The starting design was an 83-residue helical minibinder that set two helices against a target annotated as pancreas/duodenum homeobox protein 1, from Desulfotignum.

Target sequence: MNQNALKSIFTRDFCDTLLPPHTSDRFFEALYGDVSEGAYDIRLECLSVKPETVELGFHLIQRPGKCLVCSLTHGLPKVFARHPLIDIKGMVQKIKDVGVPVKDWRLGHTNEKNNTLHVIPFYLDMATP

Starting binder sequence: NNIEFWRLFSKLFQKYQKILHKIYRDYYDKLYNSPEARKIIRRIQEYFNEFLVAIIDGEYTEETLKEFEKVIEELIEELKKFI

Structures and effects on binding were all computational calls, drawn from a model's assessment of each predicted interface, and none was measured.

The binder's first helix laid mostly aromatic side chains along target Leu31, Cys67, Val69, Cys70 and Leu72. From the second helix, Gln45, Glu46 and Asn49 hydrogen-bonded to the backbone of the target loop spanning Ser71 to His74. Farther along, binder Leu52 and Val53 met target Val79, while Glu50 and Asp57 formed salt bridges with target Lys78 and Arg82, respectively. Each variant was made from the best design so far, called the parent, and compared with it.

Phe9Ile and Leu20Trp, both in the first helix, were together expected to leave affinity about the same. The smaller isoleucine lost the contact with target Leu72, while tryptophan stayed against target Cys70 and added a hydrogen bond to its backbone. That gain may have offset the loss and a few others nearby. The parent was retained.

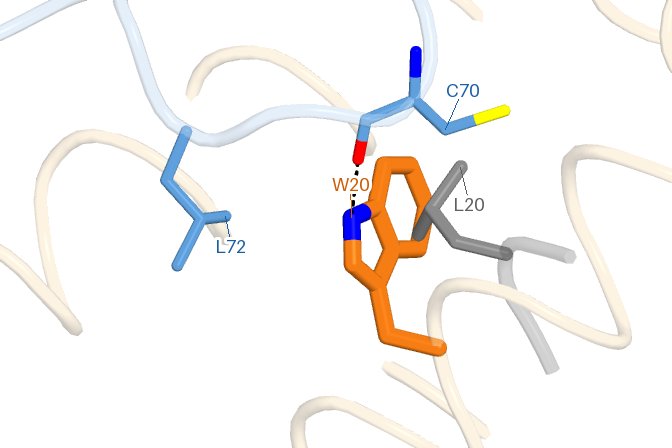
Leu20Trp near target Cys70 and Leu72, with the old binder overlaid on the new pose, the old side chain in gray, the new one in orange and target residues in blue. These views use one predicted model apiece and draw its polar contacts as dashes; the description keeps to bonds found in a majority of the models.

Gln45Arg, in the second helix, was expected to reduce affinity sharply. Glutamine had hydrogen-bonded to the backbone of target Ser71, Thr73 and His74, whereas the arginine variant could not be placed reliably. A compact amide that both donates and accepts hydrogen bonds probably fitted this loop better than a long, charged donor. The variant was dropped.

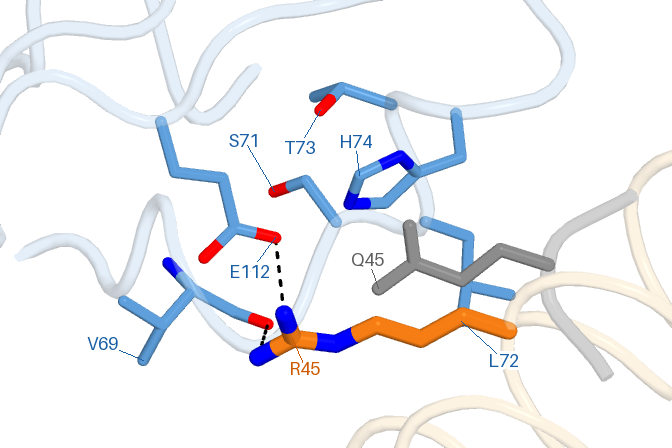
Gln45Arg beside the target loop from Ser71 to His74.

Ile41Arg, one turn earlier, was expected to enhance affinity greatly. Isoleucine had made no consistent target contact, but arginine lay against target Val69 and formed a salt bridge with Glu112. Its hydrocarbon stem and charged tip apparently suited a spot offering both a nonpolar surface and an acid. Binder Tyr32 also gained contact with Val69, and this variant became the parent.

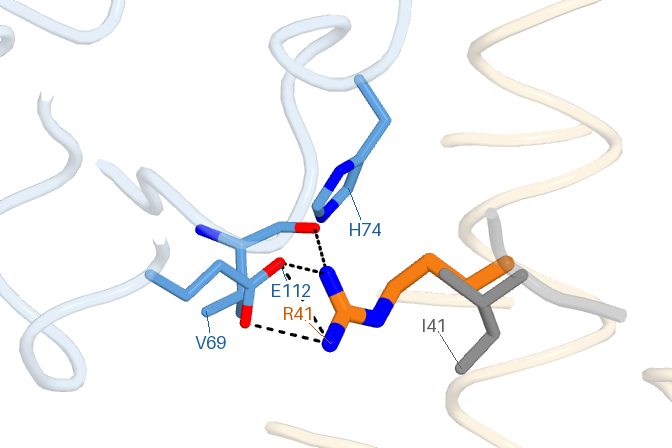
Ile41Arg with target Val69, His74 and Glu112.

Combining Arg41Asn with Glu46Thr was expected to reduce affinity severely. Asparagine hydrogen-bonded to the backbone of target Val69 but gave up the Glu112 salt bridge. Threonine kept the backbone-to-backbone bond with target His74 but no longer rested against that residue. Either shortening could have been costly, and neither was kept.

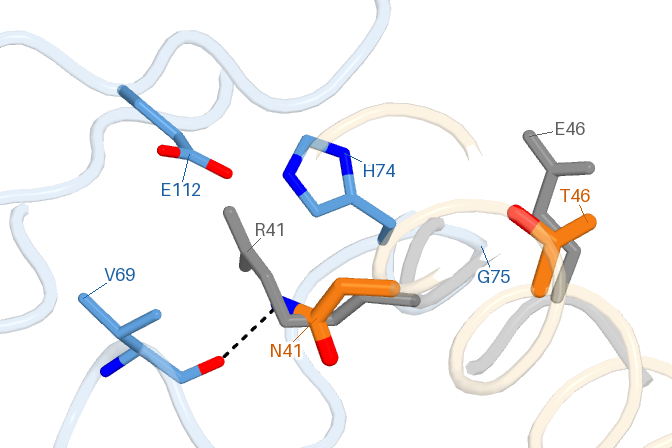
Arg41Asn and Glu46Thr with target Val69, His74, Gly75 and Glu112.

Gln17His in the first helix and Ile56Leu in the second were jointly expected to enhance affinity. Both original residues had only grazed the target. Histidine now hydrogen-bonded to target Glu37 and leaned against Cys70, while leucine, which branches farther from the backbone than isoleucine, settled against target Val79, Arg82 and His83. Their separate contributions were unknown, and both were carried forward.

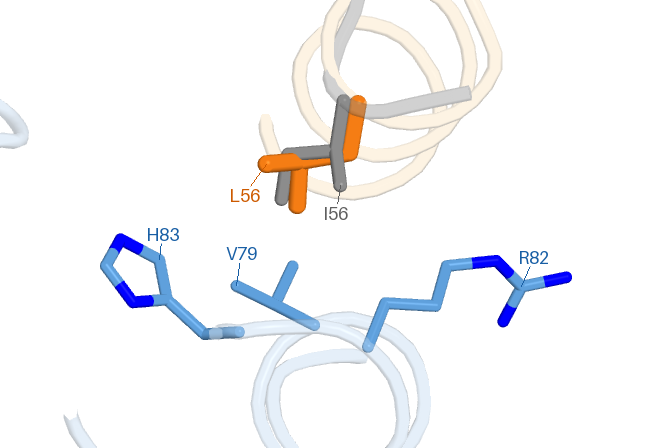
Ile56Leu with target Val79, Arg82 and His83.

For Glu50Ile, the expectation was reduced affinity. The glutamate's original salt bridge was no longer steady in this parent, and isoleucine made no lasting contact either, so direct contacts did not explain the result. Neighboring Asn49 lost touch with target Leu76, and removing a negative charge near target Lys78 may also have mattered. Glutamate stayed.

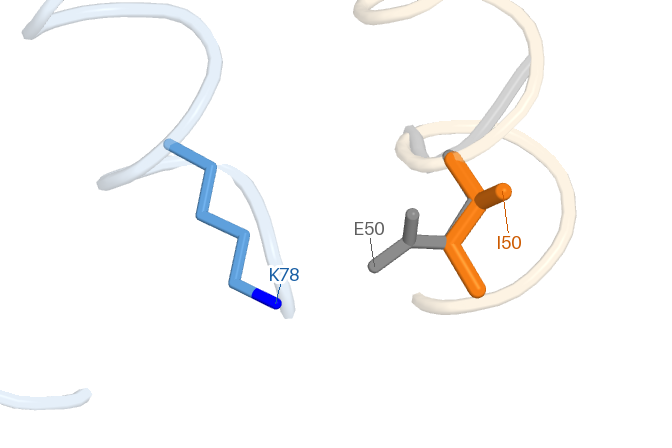
Glu50Ile near target Lys78.

Tyr24Ile with Asp57Glu was expected to reduce affinity substantially. In the first helix, tyrosine had spanned target Val69 and Cys70, but isoleucine reached only Cys70. In the second, glutamate preserved the salt bridge to target Arg82. The missing ring seemed the likelier cause, although this pairing could not establish that. Both substitutions were discarded.

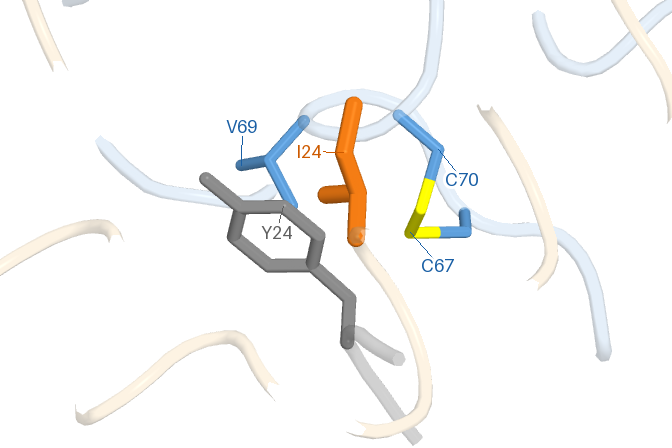
Tyr24Ile with target Cys67, Val69 and Cys70.

Phe48Trp, in the second helix, was expected to reduce affinity by a wide margin. Tryptophan still touched target Leu72, as phenylalanine had, but the binder shifted. Its Trp6 moved from target Leu31 to Val79 and His83, and its Phe9 and Ser10 let go of target Tyr32. The larger ring may not have fitted the original arrangement, and it was rejected.

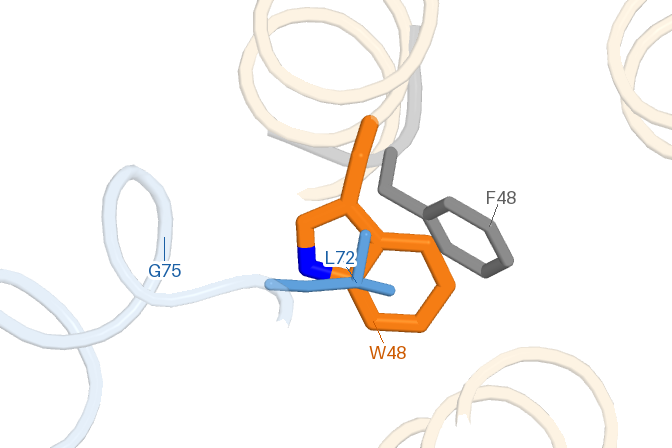
Phe48Trp near target Leu72 and Gly75, with the old binder overlaid on the new pose.

A variant carrying Arg42Ser and Asn49Asp in the second helix was expected to reduce affinity. Serine lost arginine's hydrogen bond to target His74 and its salt bridge with Glu112. Aspartate paired with target Lys78 but gave up asparagine's hydrogen bonds to the backbone of Leu72 and His74, and the pose shifted. The new charge pair apparently could not make up for these losses, so the parent stood.

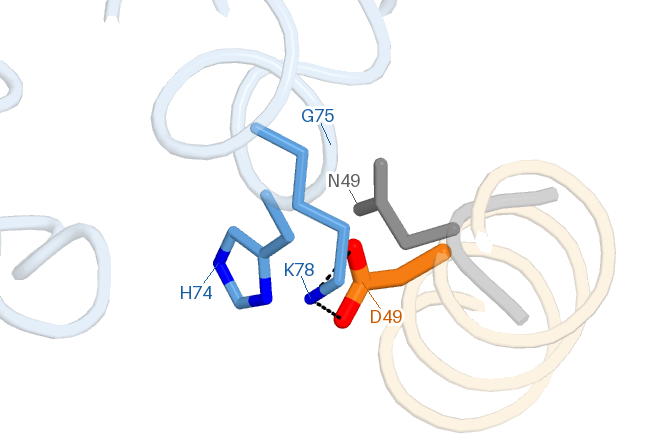
Asn49Asp near target His74, Gly75 and Lys78, with the old binder overlaid on the new pose.

With Phe48Leu, affinity was expected to fall steeply. Leucine kept the contact with target Leu72, yet the binder moved much as it had with tryptophan. Since larger and smaller hydrophobic residues both disturbed the pose, phenylalanine's particular size and flat shape probably helped seat the binder. Phe48 remained.

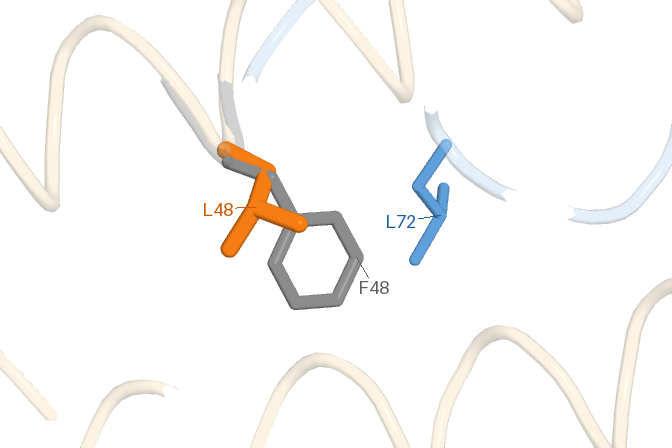
Phe48Leu near target Leu72, with the old binder overlaid on the new pose.

Phe9Trp was expected to have little effect on affinity. Phenylalanine had touched only target Tyr32 in this parent, while tryptophan also reached Leu31 and Leu72. Elsewhere, binder Gln45 lost a hydrogen bond to target Thr73, and Leu56 lost contact with target His83. Broader coverage at one site may simply have been traded against the others, and the substitution was not adopted.

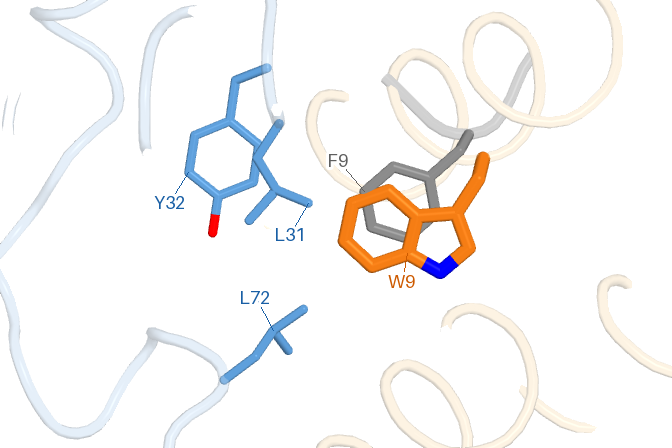
Phe9Trp with target Leu31, Tyr32 and Leu72.

Tyr24Met was expected to reduce affinity markedly. Like isoleucine before it, methionine held on to target Cys70 but lost Val69, and binder His17 also slipped off Cys70. This single substitution strengthened the inference that the position needed a broad ring able to cover both target residues. Tyrosine was retained.

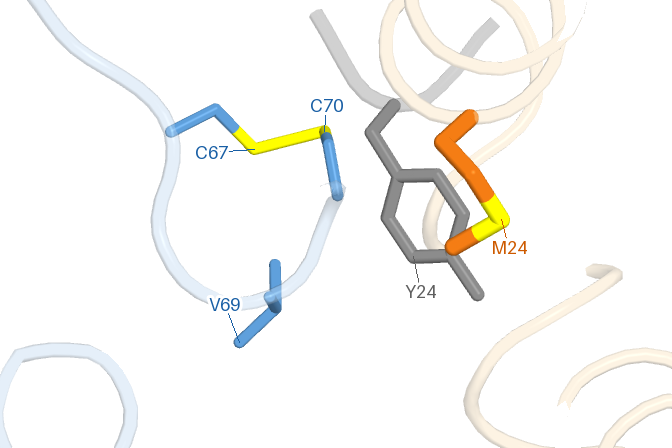
Tyr24Met with target Cys67, Val69 and Cys70.

On its own, Asn49Asp was expected to reduce affinity strongly. The hydrogen bonds to the backbone of target Leu72 and His74 again disappeared, leaving only a contact with Lys78 in a shifted pose. Aspartate resembles asparagine in shape but cannot donate a side-chain hydrogen bond to a backbone carbonyl, which plausibly explained the loss in both variants. Why the version with Arg42Ser had suffered less was unclear. The parent was unchanged.

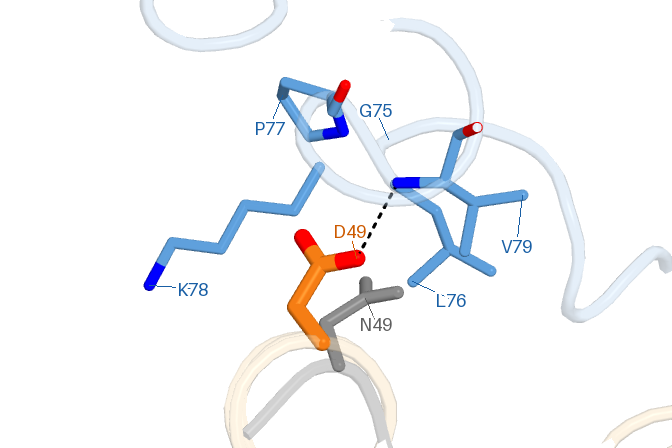
Asn49Asp near target Gly75, Leu76, Lys78 and Val79, with the old binder overlaid on the new pose.

Affinity was expected to hold roughly steady with Gln14Lys and Arg42Asn. In the first helix, lysine kept glutamine's contact with target Glu37 and added a hydrogen bond to the backbone of target Tyr32. Asparagine lost the Glu112 salt bridge but, unlike the earlier serine, still hydrogen-bonded to target His74. Position 42 may therefore not have needed a charge, though the lysine could have masked a cost. Neither was taken forward.

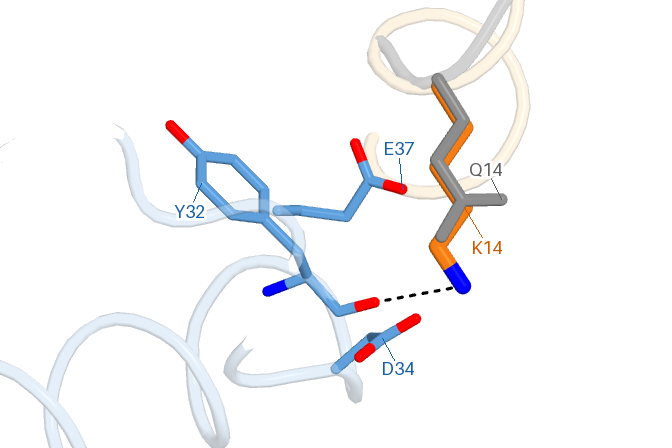
Gln14Lys with target Tyr32, Asp34 and Glu37.

His21Lys, in the first helix, was expected to enhance affinity. Histidine had rested against target Cys67, whereas lysine lay against Cys70, and binder Ser10 gained a hydrogen bond to the backbone of target Leu31. The flexible chain may have fitted this surface better, and its charge may have complemented target Glu37, although no salt bridge appeared. This variant became the parent.

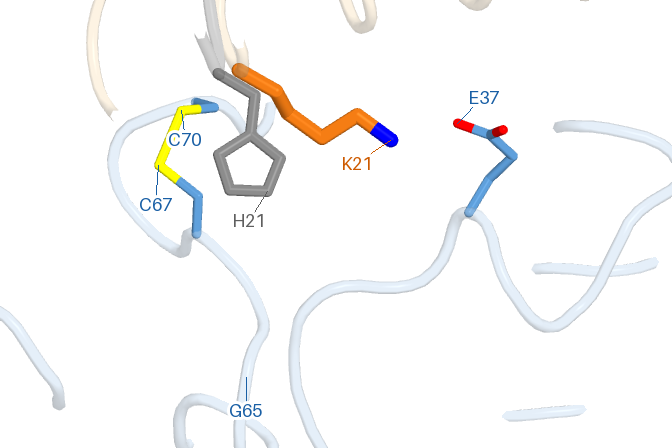
His21Lys with target Glu37, Cys67 and Cys70.

Arg25Glu together with Val53Ala was expected to reduce affinity. Neither residue at position 25 made steady target contact. Valine had met target Lys78, Val79 and Arg82, but alanine reached only Arg82. Binder His17 also lost its hydrogen bond to target Glu37, and Lys21 left Cys70. Thinner packing was a plausible cause, but the charge reversal could have contributed, and both substitutions were set aside.

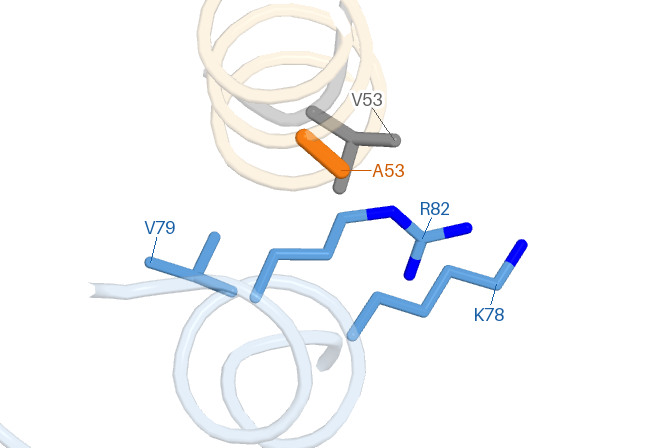
Val53Ala with target Lys78, Val79 and Arg82.

The best design overall thus carried Gln17His, His21Lys, Ile41Arg and Ile56Leu. It had a confidently modelled interface and was expected to have much higher affinity than the starting design.

Final binder sequence: NNIEFWRLFSKLFQKYHKILKKIYRDYYDKLYNSPEARKIRRRIQEYFNEFLVAILDGEYTEETLKEFEKVIEELIEELKKFI

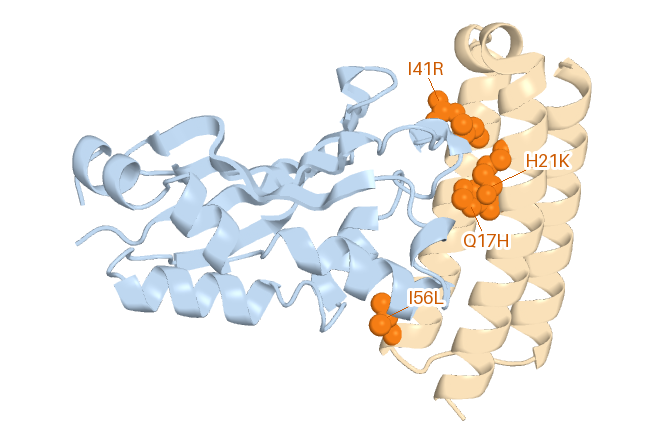
The final complex, with the target in pale blue, the binder in pale orange and side chains that differ from the start as orange spheres.

The predictions favored a binder that gripped the backbone of the target's Ser71 to His74 loop with neutral amides, Gln45 and Asn49, supported by Phe48 against target Leu72. On one side of this anchor, they favored the Tyr24 ring across target Val69 and Cys70, and a long, positive Arg41 reaching target Glu112. Nearby, Lys21 was preferred to histidine beside target Cys70, and the polar ring of His17 reached target Glu37. On the other side, the favored designs covered target Val79 with hydrophobic Val53 and Leu56 and kept acids at positions 50 and 57, near target Lys78 and Arg82. The evidence for positions 17, 53, 56 and 57 came only from paired substitutions, while position 9 appeared comparatively tolerant. The predictions argued against putting a charge at 45 or 49, resizing Phe48, removing the ring at 24 or making position 50 hydrophobic, and they gave no reliable reward for extra contacts gained at the expense of existing ones.